# Designing a minibinder for a type I restriction/modification specificity protein

The target is a specificity protein from a Terrabacteria group bacterium, possibly a single domain of it. Such subunits determine which DNA sequence a type I restriction/modification enzyme recognizes.

Target sequence: MKIKDIGRVVTGKTPLTGVNEYYGGNIMFISPSDLHGDYLIEKSEKTITEEGLKSIESNSIDGISVLTGCIGWDMGNVAMCNSRCATNQQINAIIDFNHKLVDPRYVYYWLKGKKDYLFSIASVTRTPILSKSVFENIDIPLPSLKIQERVTKLLSLIDEKIRKNHQINDYLAPQSSMVA

Starting binder: MKKKKKKKKKKEEEKLLKKIKKKAFKRFLKLMEMYENNGGDDSDEVEEEFERKVDKLEEFLKKFKKKLKKIRRQ

Structure prediction before any mutation:
């Protein structure tokens, strides 16, 4: 099956940079540099406002997504997001998964192992580019949903413990002890 | 004192979790290579071998659960 058969691919878009009202706020605006952290993104370097998100609504994300960096010499990094957010044009997002066919976590883990492959199929003129068209036509192996869920449950339990440990480390500043 | 000991304990736990993740993910990649090399066939034989390897991964992770509990009690 192709990626476009299991979900919808959306290329990101940057809100007009000259409109200050689009930036700040509480909505994550994800760039490839944000893909290096935990498997699930909960923070991004940049944020946008509700107005910023609405200015790019057709390119926005609402719900569980798998984000892939598709432009640049360090392309092929992958992360998940599970919130209303947006990305720049260097990221192709998979959203609106067909949950009868696929576990989104399985898609994340399979793509996570494909960095070298993704680079090998990118077009290179000045900079590697993996277009939306090429990305969404990648063949993904789909074992039964039961197998997908079993394998990803094991991997995601480990990643969840790592992510929660990073949250605890963030809260171990001096003020965090006053809450207990 | 408590902050310094708690930080050392968290670093030890994170090191172990990253080691477990690396080993578990490598096994996942090998499982997926096996599945892809069989033409992505969903046959009962391929599924049974996949289930056996998932069972072995779970047994492997049980050993690390004991190590994690030991670190948390120190």
């Amino acid at each position: 099956m192709k990626i476009k058969d299991i979900g919808r691919v959306v290329t990101g878009k940057t809100p007009l940079t000259g409109v200050n009202e689009y930036y700040g706020g509480n909505i994550m605006f994800i760039s490839p540099s944000d893909l290096h952290g935990d498997y699930l993104i909960e923070k991004s370097e940049k944020t946008i406002t509700e107005e910023g998100l609405k200015s790019i609504e057709s390119n926005s994300i609402d719900g569980i997504s798998v984000l892939t960096g598709c432009i640049g010499w360090d392309m092929g990094n992958v992360a998940m997001c599970n919130s209303r957010c947006a990305t720049n044009q260097q990221i192709n997002a998979i959203i609106d998964f067909n949950h009868k066919l696929v576990d989104p976590r399985y898609v994340y883990y399979w793509l996570k192992g494909k960095k070298d492959y993704l680079f090998s199929i990118a077009s290179v003129t000045r900079t590697p580019i993996l277009s939306k068209s090429v990305f969404e036509n990648i063949d993904i192996p789909l074992p039964s949903l039961k197998i997908q869920e079993r394998v990803t449950k094991l991997l995601s339990l480990i990643d969840e413990k790592i992510r929660k440990n990073h949250q605890i480390n963030d809260y171990l500043a001096p003020q965090s002890s006053m809450v207990a | 004192m408590k902050k310094k000991k708690k930080k050392k304990k968290k670093k030890e736990e994170e090191k172990l979790l990253k080691k477990i993740k690396k080993k578990a993910f490598k096994r996942f990649l090998k499982l997926m290579e096996m599945y892809e090399n069989n033409g992505g066939d969903d046959s009962d034989e391929v599924e049974e071998e996949f289930e056996r390897k998932v069972d072995k991964l779970e047994e492997f992770l049980k050993k690390f659960k004991k190590k994690l509990k030991k670190i948390r009690r120190q």

The site is mostly helical. It spans Tyr106 to Lys114, a loop from Pro141 to Pro143, and a long stretch from Ile147 to Leu172. The binder has 74 residues in two helices, so every residue numbered above 100 below belongs to the target, and all others to the binder.

All structures and outcomes here are computed predictions, not measurements. Each candidate is made from, and compared with, the incumbent, the best design so far.

## Candidate 1

Lys10Leu, Ile20Ala and Val54Ile together are a predicted gain for binding. Lys10 only grazes Asn165, Ile168 and Asn169, whereas leucine rests against them. Ile54 keeps valine's contacts with Arg150 and Val151 and also reaches Ile147, while Ala20 largely withdraws from Ile158. Better nonpolar packing at 10 and 54 plausibly outweighs that loss. This candidate becomes the incumbent.

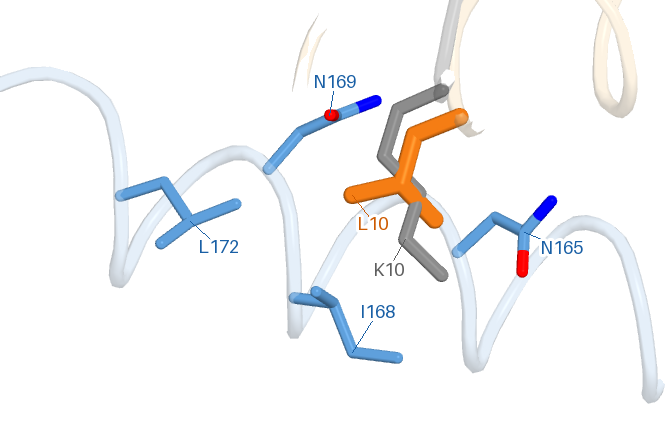
Lys10Leu beside Asn165, Ile168 and Asn169, with the old side chain gray, the new one orange and target residues blue. Here and below, any dashes link polar atoms that lie close in one sampled model; the text follows the consensus of the predictions, so the two can differ.

## Candidate 2

Given Leu10Trp, Glu13Asp and Glu47Arg, predicted binding drops. Trp10 keeps leucine's neighbors and adds a backbone hydrogen bond to Asn165, and position 13 stays marginal. Arg47 loses glutamate's hydrogen bond to Ser144 and most of its contact with Ile147, which may be the cost.

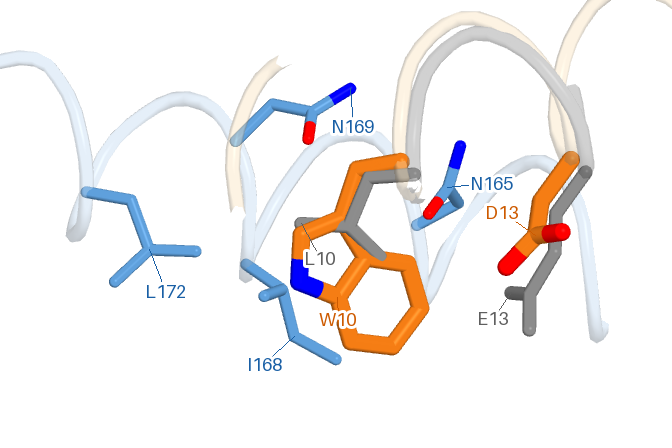
Leu10Trp and Glu13Asp with Asn165, Ile168 and Asn169.

## Candidate 3

The variant with Leu10Phe, Phe28Val and Glu36Ile underperforms the incumbent by a wide margin in modelled binding. Valine retains Val151 and Leu155 but cannot reach Tyr106, Tyr109 and Trp110, the aromatic side of Phe28's pocket, a likely source of the damage. Ile36 also forfeits a hydrogen bond to Trp110 and a salt bridge with Lys114, and Phe10 shifts from Asn165 toward Leu172.

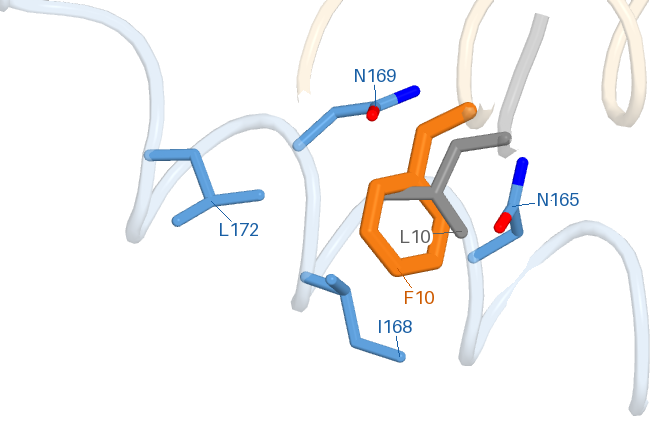
Leu10Phe with Asn165, Ile168, Asn169 and Leu172.

## Candidate 4

With Leu10Lys, Glu13Asp and Leu57Phe, the complex is predicted to weaken. Lys10 loses Asn169, Asp13 has no lasting contact, and Phe57 leaves Leu154 and only brushes Val151. Tyr35's hydrogen bond to the Leu142 backbone also disappears. Poorer packing on both binder helices may explain the result.

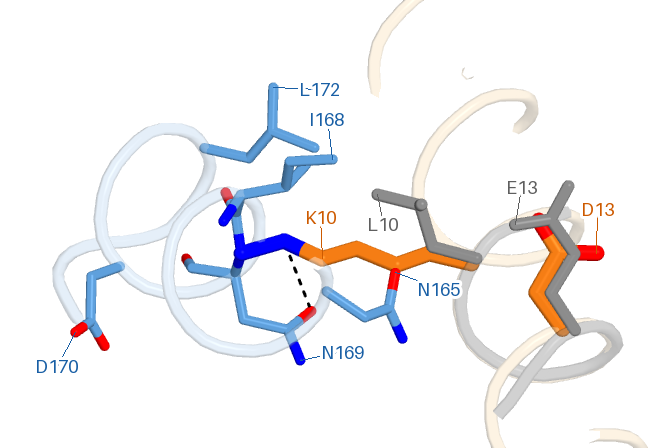
Leu10Lys and Glu13Asp with Asn165, Ile168 and Asn169.

## Candidate 5

Applied to the incumbent, Lys6Pro, Phe25Leu and Leu29Met are neutral for predicted binding. Pro6 lets go of Leu172, and Leu25 keeps Tyr109 and Lys112 but loses Gly113. The longer Met29 still covers Gly113 and extends to Trp110 and Lys114, perhaps compensating. The incumbent stays.

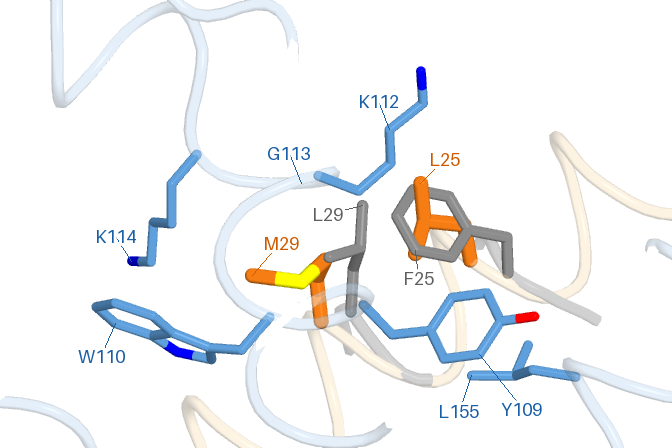
Phe25Leu and Leu29Met with Tyr109, Trp110, Lys112, Gly113 and Lys114.

## Candidate 6

Phe25Tyr, Phe28Arg and Glu51Ala amount to a large predicted loss for binding. Arg28 hydrogen-bonds to the Tyr109 backbone, but of phenylalanine's packing partners it keeps only Leu155. A charged group is probably a poor substitute for a ring in this hydrophobic pocket. Tyr25 gains a hydrogen bond to Asp159, while Ala51 gives up a salt bridge with Lys146 and contact with Ile147.

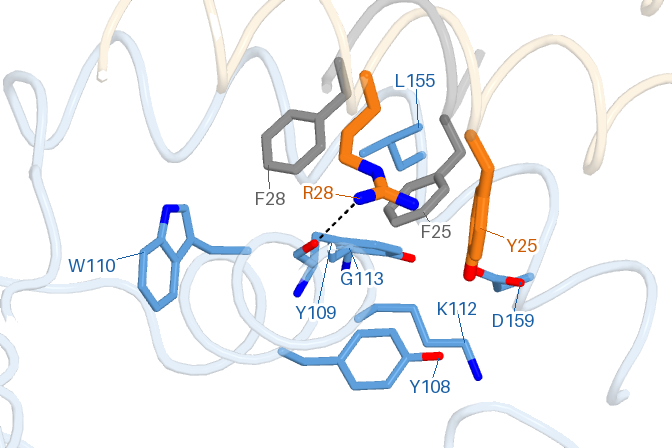
Phe25Tyr and Phe28Arg with Tyr109, Lys112, Leu155 and Asp159.

## Candidate 7

Computed binding falls with Tyr35Trp, Glu36Met and Glu51Val. Trp35 still lies along Pro141 to Pro143 but lacks tyrosine's hydrogen bond to the Leu142 backbone. Met36 keeps only Pro141, and Val51 loses Lys146 and Ile147. Each change removes polar bonding without adding packing of its own, which may be the combined cost.

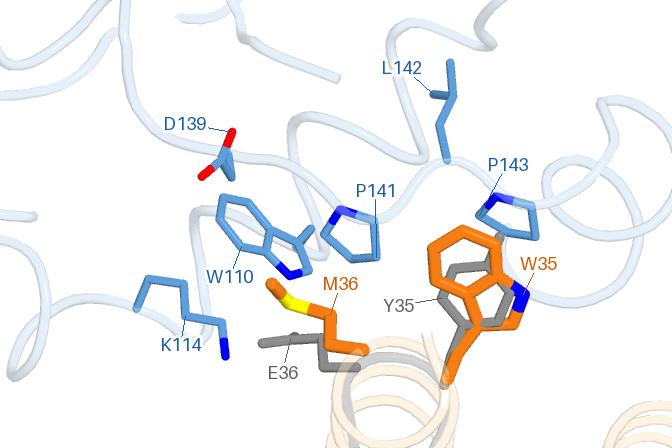
Tyr35Trp and Glu36Met with Trp110, Lys114, Pro141, Leu142 and Pro143.

## Candidate 8

The variant carrying Lys3Phe, Phe28Tyr and Asp55Val trails the incumbent in predicted binding. Tyr28 hydrogen-bonds to the Trp110 backbone but no longer nestles against Tyr106 and Trp110, suggesting that even an added hydroxyl disturbs the fit. Val55 cannot form aspartate's salt bridge with Arg150. Phe3 gains contact with Leu172, evidently too little to compensate.

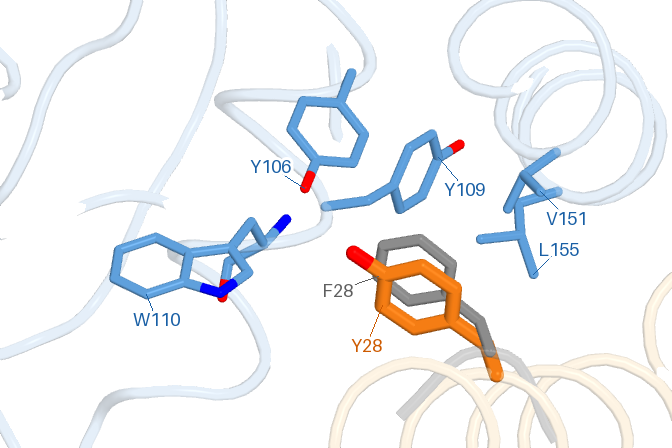
Phe28Tyr with Tyr106, Tyr109, Trp110, Val151 and Leu155.

## Candidate 9

Owing to Phe25Tyr, Phe28Tyr and Asp55Arg, the modelled complex weakens. Tyr25 adds hydrogen bonds to the backbones of Tyr109 and Gly113, but Tyr28 again trades packing with Tyr106 and Trp110 for a hydrogen bond, and Arg55 drops the Arg150 salt bridge. Extra hydrogen bonds do not seem to repay these losses.

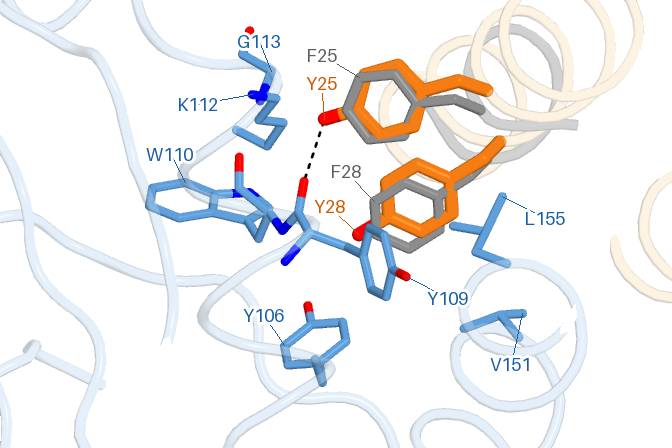
Phe28Tyr and Phe25Tyr with Tyr106, Tyr109, Trp110 and Gly113.

## Candidate 10

Introducing Leu17Asn, Glu33Gly and Leu61Gly favors predicted binding. Asn17 keeps Ile162 but loses Lys161, Gly61 gives up most of leucine's contact with Leu154 and Ile158, and position 33 has no steady partner before or after. These contacts do not explain the gain. Elsewhere, Ala24 now meets Leu154 and Leu155, and Phe25 reaches Leu155, so removing bulk may let the first binder helix settle closer. This candidate becomes the incumbent.

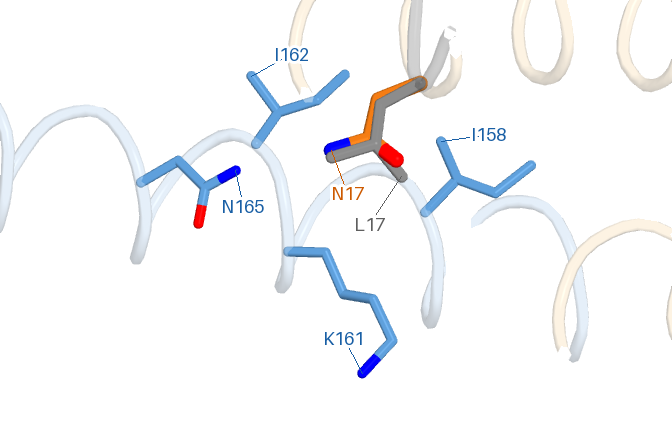
Leu17Asn with Ile158, Lys161, Ile162 and Asn165.

## Candidate 11

Lys21Tyr, Asp44Gly and Asp55Lys make no real difference to predicted binding. Tyr21 exchanges the Asp159 salt bridge for broad contact with Tyr109, Lys112, Leu155, Ile158 and Asp159. Lys55 loses the Arg150 salt bridge, and position 44 remains off the interface. Added packing may balance the lost charge pairs, and the incumbent stays.

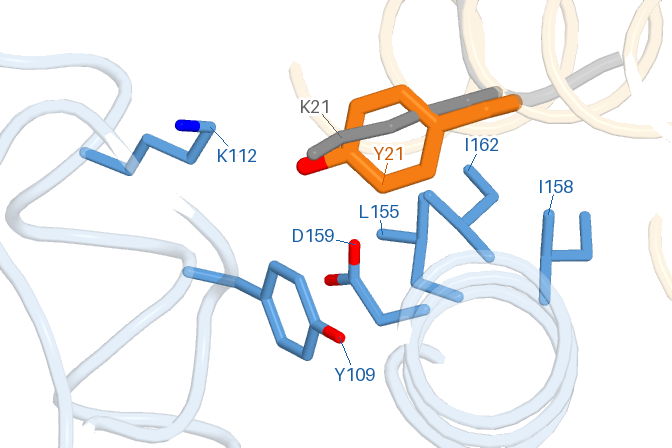
Lys21Tyr with Tyr109, Lys112, Leu155, Ile158 and Asp159.

## Candidate 12

Given Lys21Glu, Glu36Ala and Glu58Gln, expected binding declines. Glu21 pairs with Lys112 but places a negative charge near Asp159, lysine's former partner. Ala36 loses Trp110, Lys114 and Pro141, and neutral Gln58 gives up a salt bridge with Arg150. Poorer charge matching overall is a plausible cause.

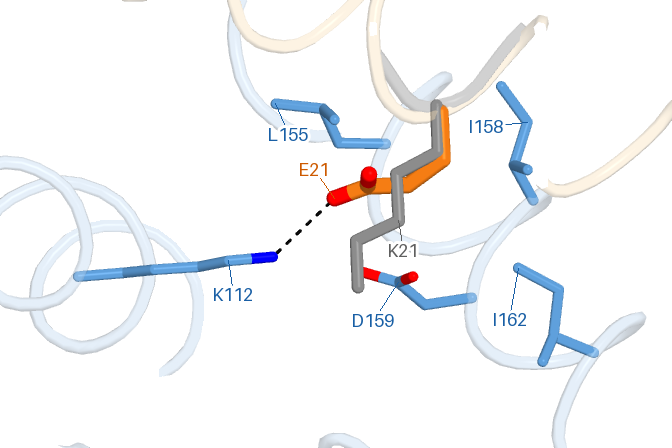
Lys21Glu with Lys112, Ile158, Asp159 and Ile162.

## Candidate 13

The variant with Glu14Arg, Glu36Lys and Asp55Glu parallels the incumbent in modelled binding. Arg14 loses the hydrogen bond to His166, Lys36 has no stable partner, and Glu55 only skims Arg150. The contacts do not explain why so little changes, but the result cautions against treating these polar bonds as essential. The incumbent stays.

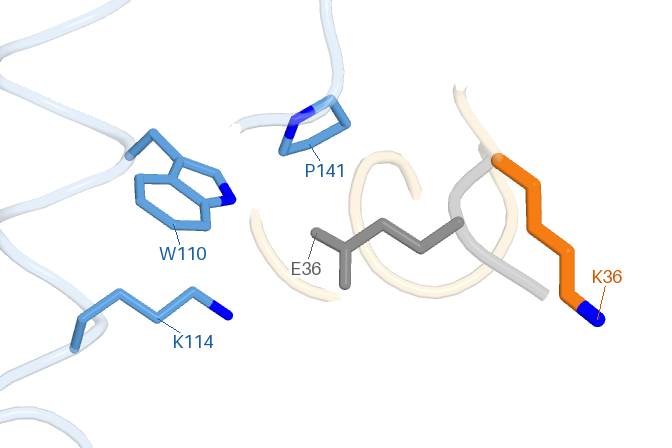
Glu36Lys with Trp110, Lys114 and Pro141.

## Candidate 14

With Glu13Gln, Lys21Trp and Phe28Met, the predicted complex weakens sharply. The binder cannot be placed reliably, so its new contacts are unknown. The changes affect Glu13's hydrogen bond to Asn165, Lys21's salt bridge with Asp159 and Phe28's pocket. Losing the ring at 28 would fit earlier results, but the cause is uncertain.

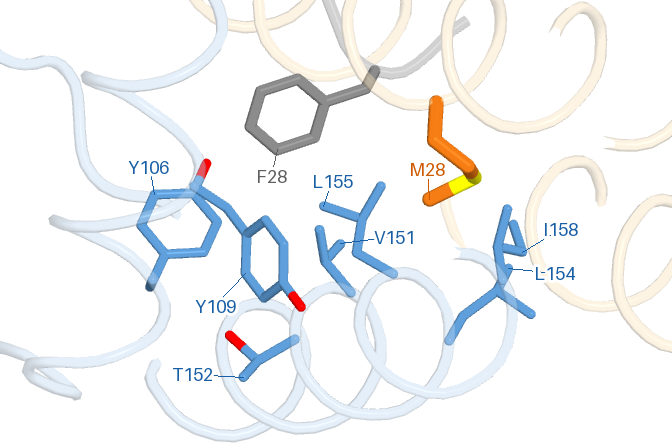
Phe28Met with Tyr106, Tyr109, Val151 and Leu155.

## Candidate 15

Applied together, Met32Trp, Ile54Trp and Phe64Ile strongly disfavor predicted binding. Trp32 hydrogen-bonds to Tyr106 and turns toward Pro141, Pro143 and Ile147, abandoning Trp110 and Val151. Trp54 bonds to the Arg150 backbone but loses Ile147, and Ile64 leaves Ile158 and Lys161. Ala24 also parts from Leu154 and Leu155, suggesting that the bulky rings wedge the binder away.

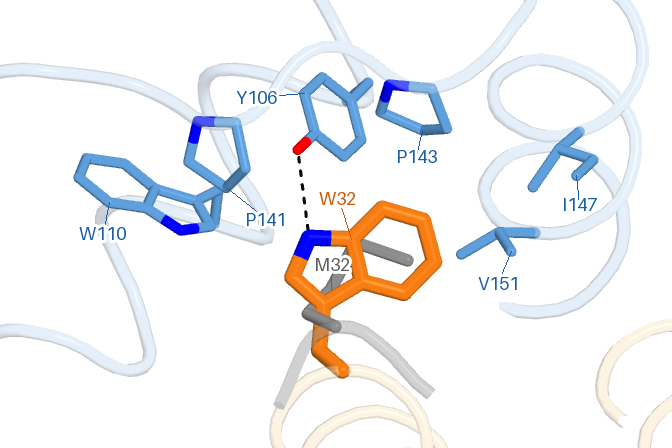
Met32Trp with Tyr106, Trp110, Pro141, Pro143, Ile147 and Val151.

## Candidate 16

Lys7Ile, Leu10Phe and Glu14Phe are a non-event for predicted binding. Phe10 adds Asn169 to leucine's contacts, Phe14 replaces the His166 hydrogen bond with packing against Asn165 and His166, and Ile7 loses a faint contact with Leu172. This end of the site appears to tolerate aromatic rings without rewarding them. The incumbent stays.

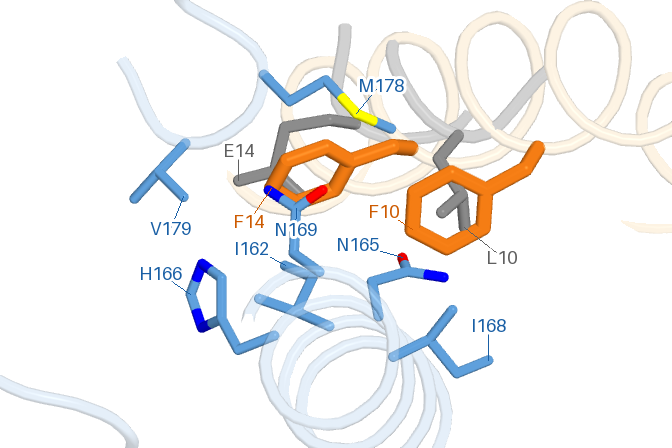
Leu10Phe and Glu14Phe with Asn165, His166, Ile168 and Asn169.

## Candidate 17

Computed binding drops with Lys7Glu, Ile54Ala and Lys65Arg. Arg65 keeps Leu157, and Glu7 sheds only a marginal contact. Ala54 is the likeliest cause, since it is too short to reach Ile147 and Val151 and hardly meets Arg150.

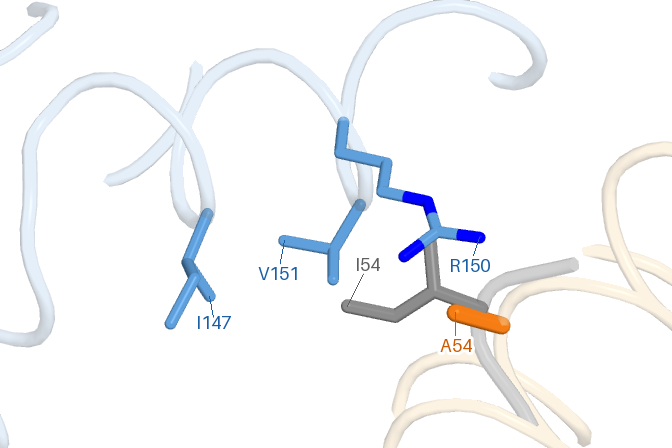
Ile54Ala with Ile147, Arg150 and Val151.

## The resulting design

The best design overall is candidate 10, carrying Lys10Leu, Ile20Ala and Val54Ile from candidate 1, plus Leu17Asn, Glu33Gly and Leu61Gly. Its predicted binding is far better than the starting binder's, and its interface is modelled with confidence.

Final binder: MKKKKKKKKLKEEEKLNKKAKKKAFKRFLKLMGMYENNGGDDSDEVEEEFERKIDKLEEFGKKFKKKLKKIRRQ

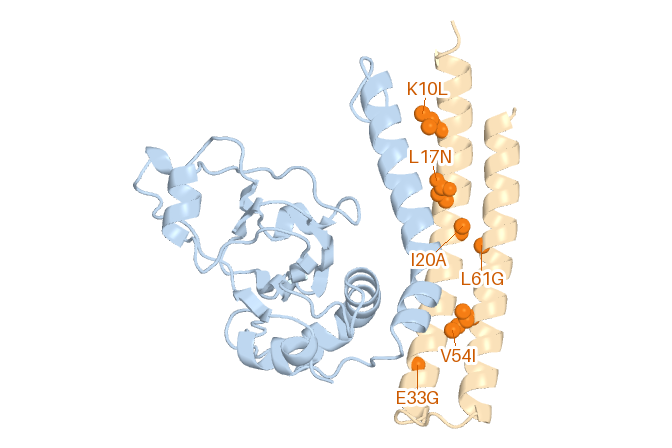
The final complex, with the target pale blue, the binder pale orange and side chains that differ from the start as orange spheres.

## What this target wants from a binder

Changes always came in groups, so advice on single positions is inferred. Above all, the predictions favor phenylalanine at binder position 28, among the target's Tyr106, Tyr109, Trp110, Val151 and Leu155. Every candidate replacing it fares worse, especially those without a ring.

Around it, they favor medium-sized hydrophobic side chains: Met32 against Tyr106, Trp110 and Val151, and Ile54 across Ile147, Arg150 and Val151. Phenylalanine or leucine suits position 25, Tyr35 covers the Pro141 loop, Phe64 meets Ile158 and Lys161, and Leu10 lies against Asn165 and Ile168. Smaller residues at 17, 20 and 61 accompany the predicted gains.

Polar contacts look more negotiable. Lys21 pairs with Asp159, Glu36 with Lys114, and Glu51, Asp55 and Glu58 with Arg150, yet positions 21, 36 and 55 each change in a candidate with no net predicted loss.

The predictions argue against tryptophans at 32 and 54, alanine at 54, a negative charge beside Asp159, and giving up hydrophobic packing to gain a hydrogen bond.